The binder covered a largely hydrophobic stretch of β-strands, along with the loops and helices beside them, on an ATP-binding cassette domain-containing protein from Alphaproteobacteria.

Target: MTLIQLRRLGIVSPRVLFQNLDLTIHETDRIGLIAGNGMGKTTLLRCLARQVEPGAGDIVARRGLRVGYVEQDVPVNLLDLPMTEAIRRALAPAEREANAWKIGLVLDMLDTPVEMRDRPLAALSGGWQRLALLARVWVTDPDVLLLDEPTNHLDLQRLAVLED

Starting 75-residue minibinder: MSISYIDIIGLTESNEDNKEFIEEILDIIDDLSELDDDDEDVIEKKRKIAEKFGLPLNKIIVLDPEGNQIGEFDL

Here is the predicted structure of the unmutated complex.
């Protein structure tokens, strides 16, 4: 039932952000994590996503666990891509042709107008950009979904639609 | 078909939109800490937290400035 266990996790960058953090994430957990600004919440989420190594302690996760991280902002290298292509690039190269149907499905579920799908992300509003970031992660079929600073309730509403 | 997964939603007080949202959640959690689990007010307050997220969250974790877990609240 345990998916992820943090054991005395410590994070420093450049000051101590966390130390001796013990936390267990279970299969059935749906967690709201609240932390003050500058407390390293983003770094913690990135450690869970294996994008950053902890400075101390351990993260033990179930073998083969797929962790999806929805970033707060659109990565700069995606801004010139159409929404559909930005989502397609989240799929592993070997999976893109076989799983491309997932892109249309997600965008349809989120009521995304066809005219938005071919526009570069840089030309879209922040709300449409956030939709694309969520869709990018969703099409990879994660076991654990990490949302970093949902900017408004719209991100949460969209997630609720996908989870139904 | 529902997919089994875990949502972890990280919020900070520095974002002005999140600040008001977080303050409302924390106020409700403070009220909950003073009530018995079977109190009618507890059921309503937990419903209010779920409404604010719009998701079936079942746990809130609060970290202090030093990263220690200072609260874990089942919803």
């Amino acid at each position: 039932m345990t998916l992820i266990q943090l054991r005395r996790l410590g994070i420093v960058s450049p000051r101590v952000l966390f130390q001796n953090l013990d936390l267990t994430i279970h299969e059935t957990d749906r967690i709201g994590l609240i932390a003050g600004n500058g407390m390293g919440k983003t770094t913690l989420l990135r450690c869970l996503a294996r994008q950053v190594e902890p400075g101390a302690g351990d993260i033990v996760a179930r073998r083969g666990l797929r962790v999806g991280y929805v970033e707060q902002d659109v990565p700069v290298n995606l801004l010139d891509l159409p929404m559909t292509e930005a989502i397609r690039r989240a799929l592993a190269p070997a999976e893109r042709e076989a799983n491309a149907w997932k892109i249309g499905l997600v965008l349809d579920m989120l009521d995304t107008p066809v005219e938005m799908r071919d526009r570069p992300l840089a030309a879209l509003s922040g709300g449409w950009q956030r939709l694309a970031l969520l869709a990018r992660v969703w099409v990879t079929d994660p076991d654990v979904l990490l949302l970093d600073e949902p900017t408004n309730h719209l991100d949460l509403q969209r997630l609720a639609v996908l989870e139904d | 078909m529902s997919i089994s997964y875990i949502d972890i939603i990280g919020l900070t007080e520095s974002n002005e939109d999140n600040k008001e949202f977080i303050e409302e959640i924390l106020d409700i959690i403070d009220d909950l800490s003073e009530l018995d689990d079977d109190d009618e007010d507890v059921i309503e307050k937990k419903r209010k937290i779920a409404e604010k997220f719009g998701l079936p969250l079942n746990k809130i974790i609060v970290l202090d400035p030093e990263g220690n877990q200072i609260g874990e609240f089942d919803l």

At the start, the binder's first strand paired with target I31, L33, L145 and L147, its second strand paired with target R30, G32 and I34, and its first helix rested against target I34. Every effect below was computed from predicted structures, and none was confirmed by experiment. Each round mutated the best design so far, called the reference.

In round 1, with S14A, I61L and L63A, binding was predicted to be poorer. On the second strand, L61 kept target L33 but lost L23 and I31, while A63 gave up target L33 and A35 for F18. Loop residue 14 had hardly been involved. Backbone pairing survived a shift in pose, so thinner side-chain packing was the likely cost.

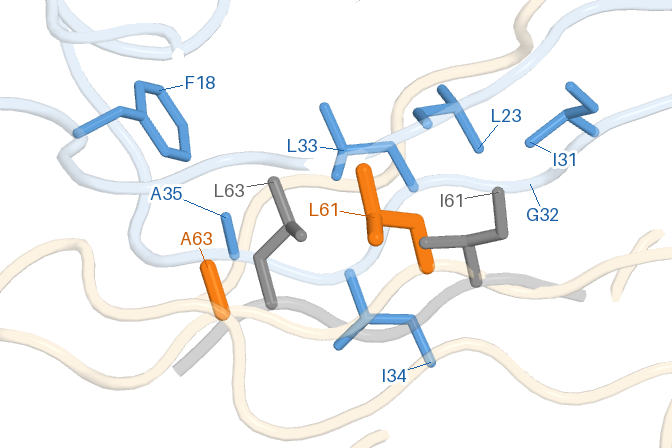
I61L and L63A near target F18, L23, I31 and L33, with old side chains gray, new ones orange and target residues blue, as in all close-ups. Each close-up shows one of several predicted models, with close polar atoms joined by dashes; a bond that most other predictions lack is treated as absent in the text.

In round 2, the predicted affinity of the I3M, I8A, K59R variant came out far ahead, and it became the reference. M3 reached target P142 and L145 from the N-terminal loop. The first strand shifted, with A8 now pairing with target L147 and E149 and fitting against L33, K41 and L45. R59, on the second strand, kept the salt bridge to target D29 and added a hydrogen bond to the T24 backbone. A smaller residue 8 may have let the strand reseat, but no mutation was isolated.

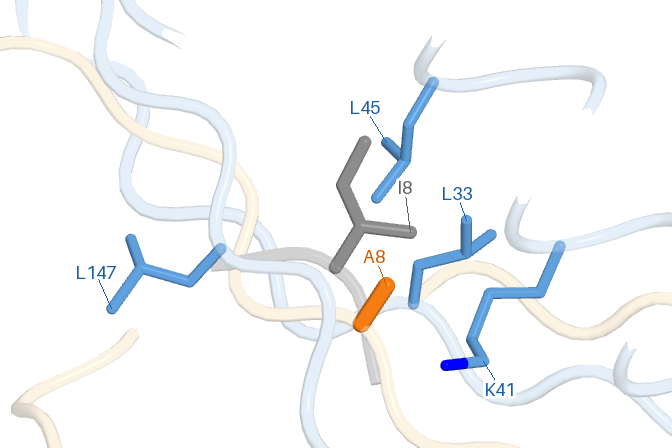
I8A beside target L33, K41, L45 and L147, with the old binder laid onto the new pose.

What F53K, G54N and I60L did in round 3 was weaken predicted binding sharply. Loop residue F53 had covered target G32, L33 and I34, whereas neither K53 nor N54 held a lasting contact. L60 kept target G32 and added I34. Swapping an aromatic ring for a charge over that nonpolar patch seemed the likeliest cause.

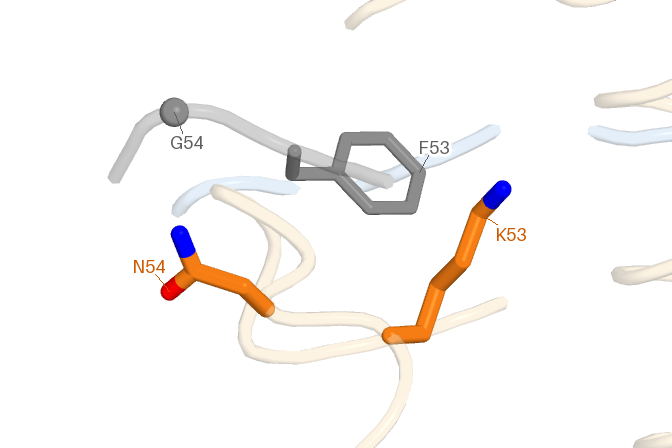
F53K and G54N, with the old binder laid onto the new pose and no target residue close enough to draw.

For I22W in round 4, the predicted binding outlook was positive, and the mutation was carried forward. In the reference, I22 on the first helix had no consistent target contact. The larger tryptophan reached target I34 and G36, probably filling a gap, although binder F21 lost touch with I34.

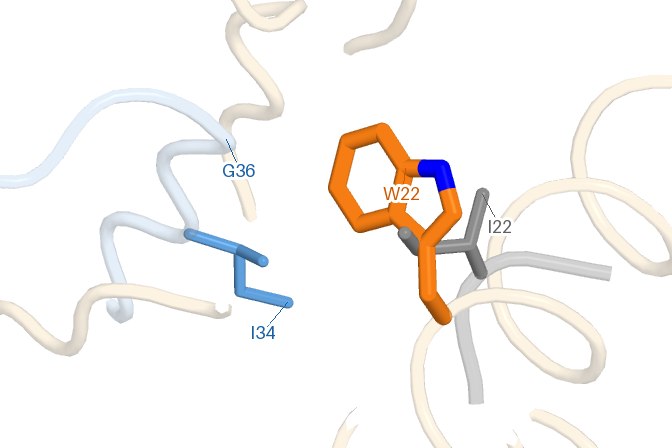
I22W beside target I34 and G36.

In round 5, placing W22L, R59N and P65L in the reference shifted predicted binding very unfavorably. L22 only grazed target I34, undoing the previous gain in packing. N59, short and neutral, kept its backbone pairing but lost the target D29 salt bridge and the T24 and I31 contacts. L65 stayed against target G36 but lost a backbone hydrogen bond to N37. Any of these losses could have mattered.

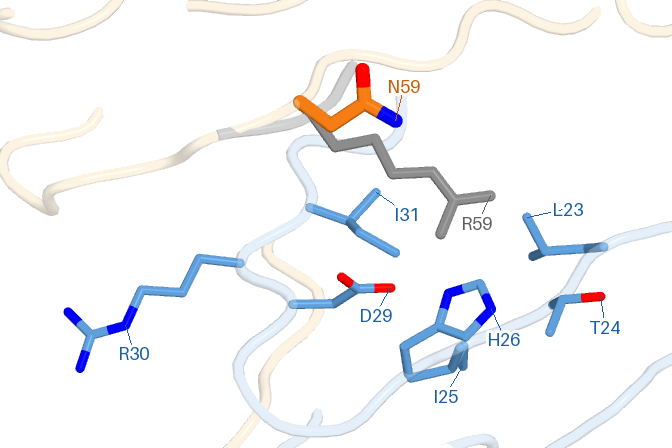
R59N near target T24, D29, R30 and I31.

With E66Y in round 6, binding was expected to be comparable, so the reference stayed. Both side chains merely brushed the target loop from V16 to Q19, presumably too distant for charge or aromaticity to count.

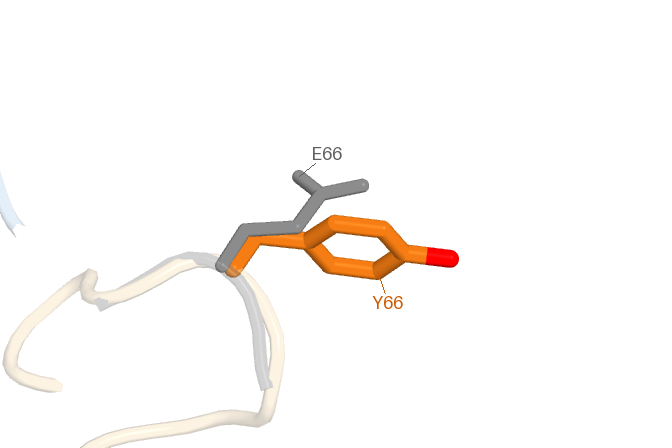
E66Y, with no target residue close enough to draw.

In round 7, the modelled affinity of the L55K, L57F, D64L variant came out behind. Among these loop residues, K55 kept target L156 but lost L159, F57 traded target R30 for I31 and L156, and residue 64 remained peripheral. Binder W22 also lost target G36. A charge beside the target's leucines or crowding by the new ring could explain the drop.

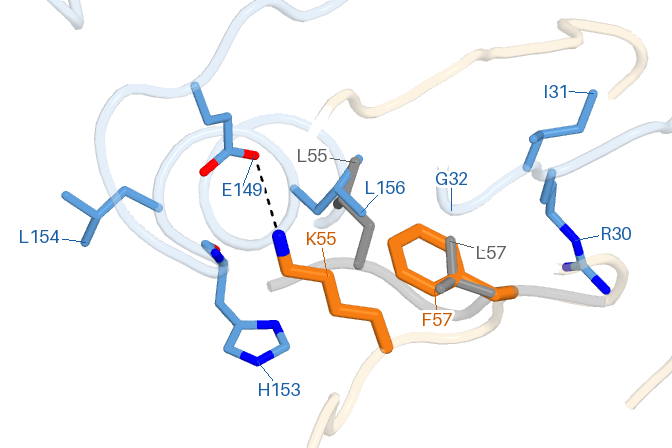
L57F and L55K near target R30, I31, G32 and L156.

What P56L, N58R and D64L did in round 8 was weaken predicted binding severely. The model could not place this binder reliably, leaving no new contacts to interpret. Loop residue N58 had hydrogen-bonded to the backbone of target T28 and R30, while P56 and D64 had been marginal. Arginine may have been repelled by target R30, or losing proline may have loosened the loop.

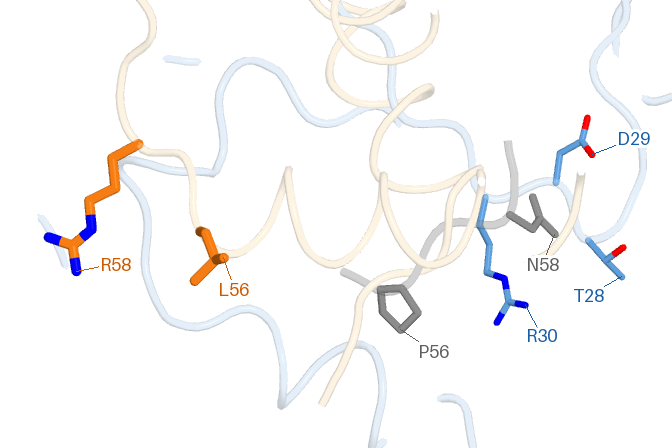
N58R and P56L near target T28, D29 and R30, with the variant laid onto the earlier design's pose.

For F53W in round 9, the predicted outlook was strongly negative. Tryptophan still touched target G32 and I34, but binder I9 lost target I34 and binder W22 lost target G36. The bigger ring probably displaced its neighbors, suggesting that this spot needed a particular size as well as hydrophobicity.

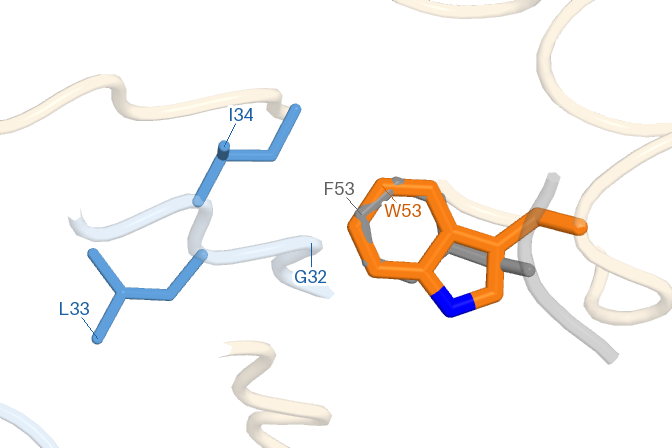
F53W beside target G32, L33 and I34.

In round 10, adding S2N, S4P and I25V shifted predicted binding favorably, giving a new reference. P4 gave up serine's hydrogen bonds to the target H26 and T28 backbone but nestled against L3, E27 and V144, still pairing with L145. N2 lost target T28, and helix residue V25 kept target I34. Proline may have helped by packing and stiffening the entry to the first strand, though it was not tested alone.

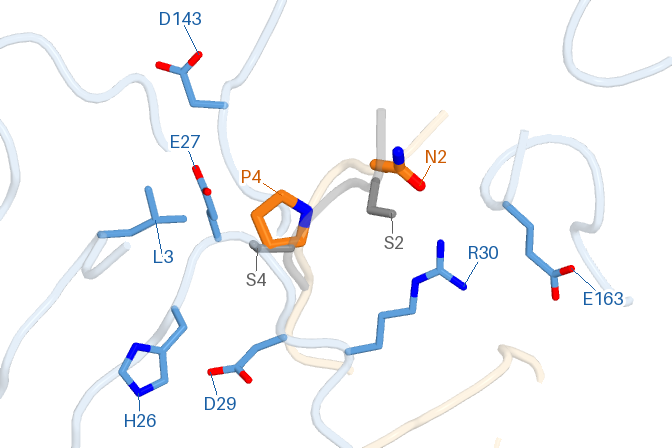
S4P and S2N near target L3, H26, E27 and R30.

With M3I, I6L and I61V in round 11, predicted binding was comparable, and nothing was kept. I3 lost target W138 and P142, L6 lost target I25 and L146, and V61 retained all of isoleucine's partners. Both strands stayed paired, which may explain why these conservative swaps were tolerated.

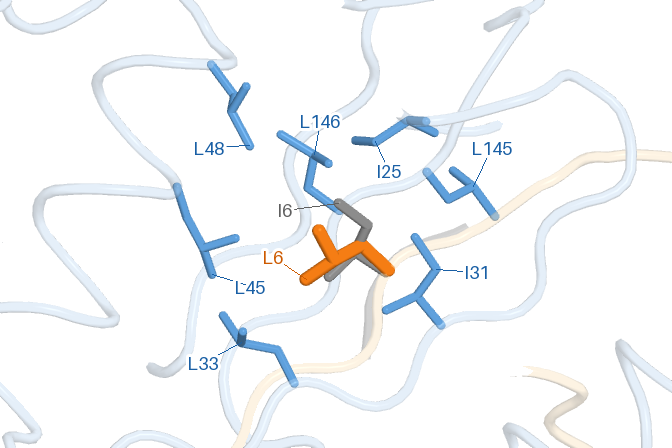
I6L among target I25, I31, L33 and L146.

In round 12, the computed affinity of M3I alone came out even, so methionine stayed. Isoleucine missed target W138 but covered P142 through L145. Either hydrophobic side chain apparently served here, which suggested that residue 3 had not driven the gain in round 2 by itself.

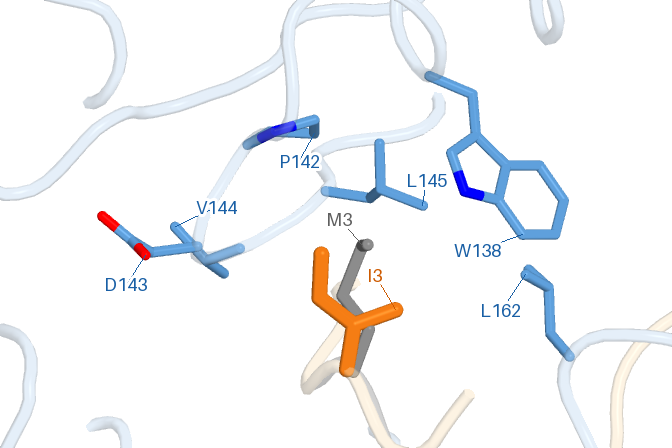
M3I near target W138 and P142 through L145.

What M3I, P4V and N58Q did in round 13 was weaken predicted binding greatly. I3 now touched only target W138, while V4 kept proline's partners and added target D29 and D143. Q58 retained its backbone pairing but lost the side-chain hydrogen bonds to target T28 and R30. Since M3I alone had been neutral, suspicion fell on the lost proline, the longer amide or the combination.

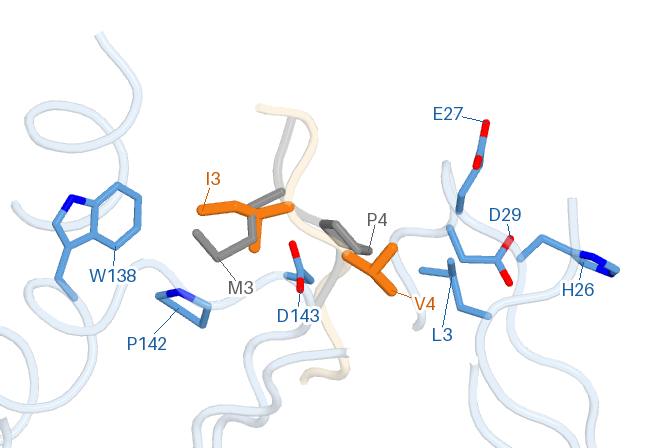
P4V and M3I near target L3, E27, D29, W138 and D143.

For M3Q, Y5F and N58H in round 14, the predicted outlook was negative. Polar Q3 replaced methionine's broad packing with a hydrogen bond to the target P142 backbone. F5 matched tyrosine's contacts on the first strand, and H58 preserved asparagine's hydrogen bonds. That made lost hydrophobic contact at position 3 the most plausible explanation.

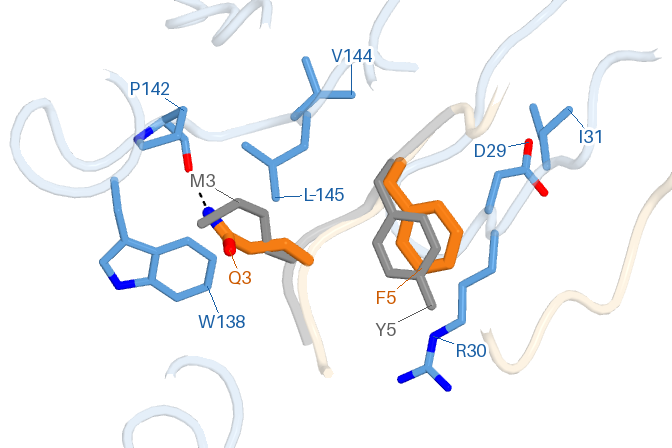
Y5F and M3Q near target R30, W138, P142 and L145.

In round 15, introducing N15Q, N18T and L57W shifted predicted binding very unfavorably. Binder positions 15 and 18 had no stable target contact before or after. W57 spread from target G32 onto I31 and I34, while binder F53 and I60 lost G32 and binder V25 lost I34. As with L57F, the added bulk seemed to compete with existing packing.

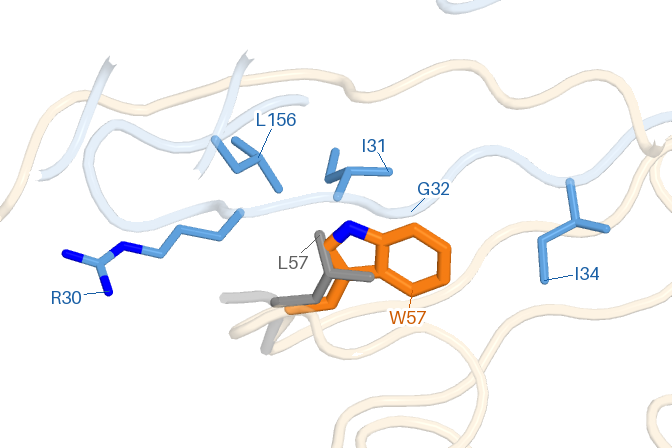
L57W near target I31, G32 and I34.

With M1R, A8N and P65T in round 16, binding was expected to be poorer. R1 abandoned target W138, L162 and D164. N8 gained hydrogen bonds to target D148 and the E149 backbone but lost L45, and T65 still touched target G36. The new polar bonds apparently did not repay the lost nonpolar contacts.

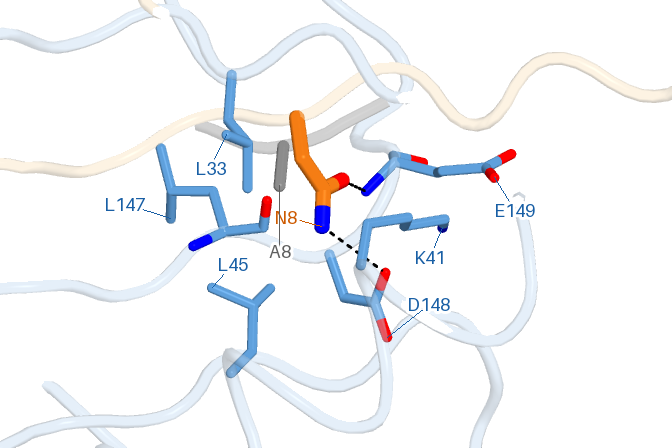
A8N among target L33, K41, L45, D148 and E149.

In round 17, the predicted affinity of the T12I, E13R, F21I variant came out far behind. Loop positions 12 and 13 made little or no target contact either way, and helix residue I21 scarcely reached target I34, which F21 had covered. Binder I6 and A8 also lost target L33, and binder I9 lost its pairing with A35. The disturbance seemed to spread to the first strand, though the contacts did not reveal why.

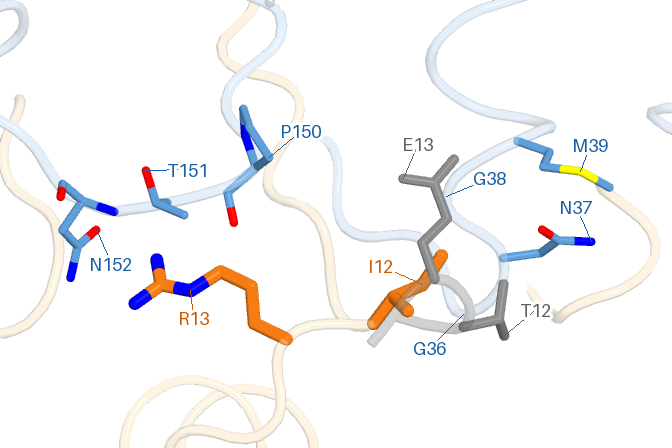
T12I and E13R near the target loop from G36 to M39.

The best design overall came from round 10 and carried S2N, I3M, S4P, I8A, I22W, I25V and K59R. It was predicted to bind far better than the start, with a confidently modelled interface.

Final sequence: MNMPYIDAIGLTESNEDNKEFWEEVLDIIDDLSELDDDDEDVIEKKRKIAEKFGLPLNRIIVLDPEGNQIGEFDL

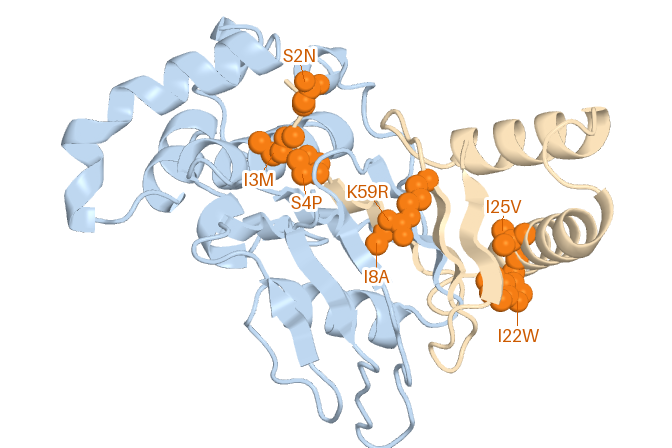
The whole final complex, with the target pale blue, the binder pale orange and side chains that differ from the start as orange spheres.

For this target, the predictions favored two binder strands pairing along target D29 to G36, with the first also pairing along L145 to E149. They favored a small residue at binder position 8, aliphatic side chains at 6, 61 and 63, hydrophobic ones at 1 and 3, and proline at 4. Binder F21, W22 and F53 supplied aromatic cover around target I34, while N58 and R59 suited the polar edge from target T24 to R30.

The predictions disfavored tryptophan or lysine at binder position 53, aromatic bulk at 57, polar replacements at 1, 3 and 8, and changes that removed the hydrogen bonds at 58 or the salt bridge at 59. Most of these preferences were inferred from grouped mutations, and the clearest evidence favored tryptophan at 22 and phenylalanine at 53.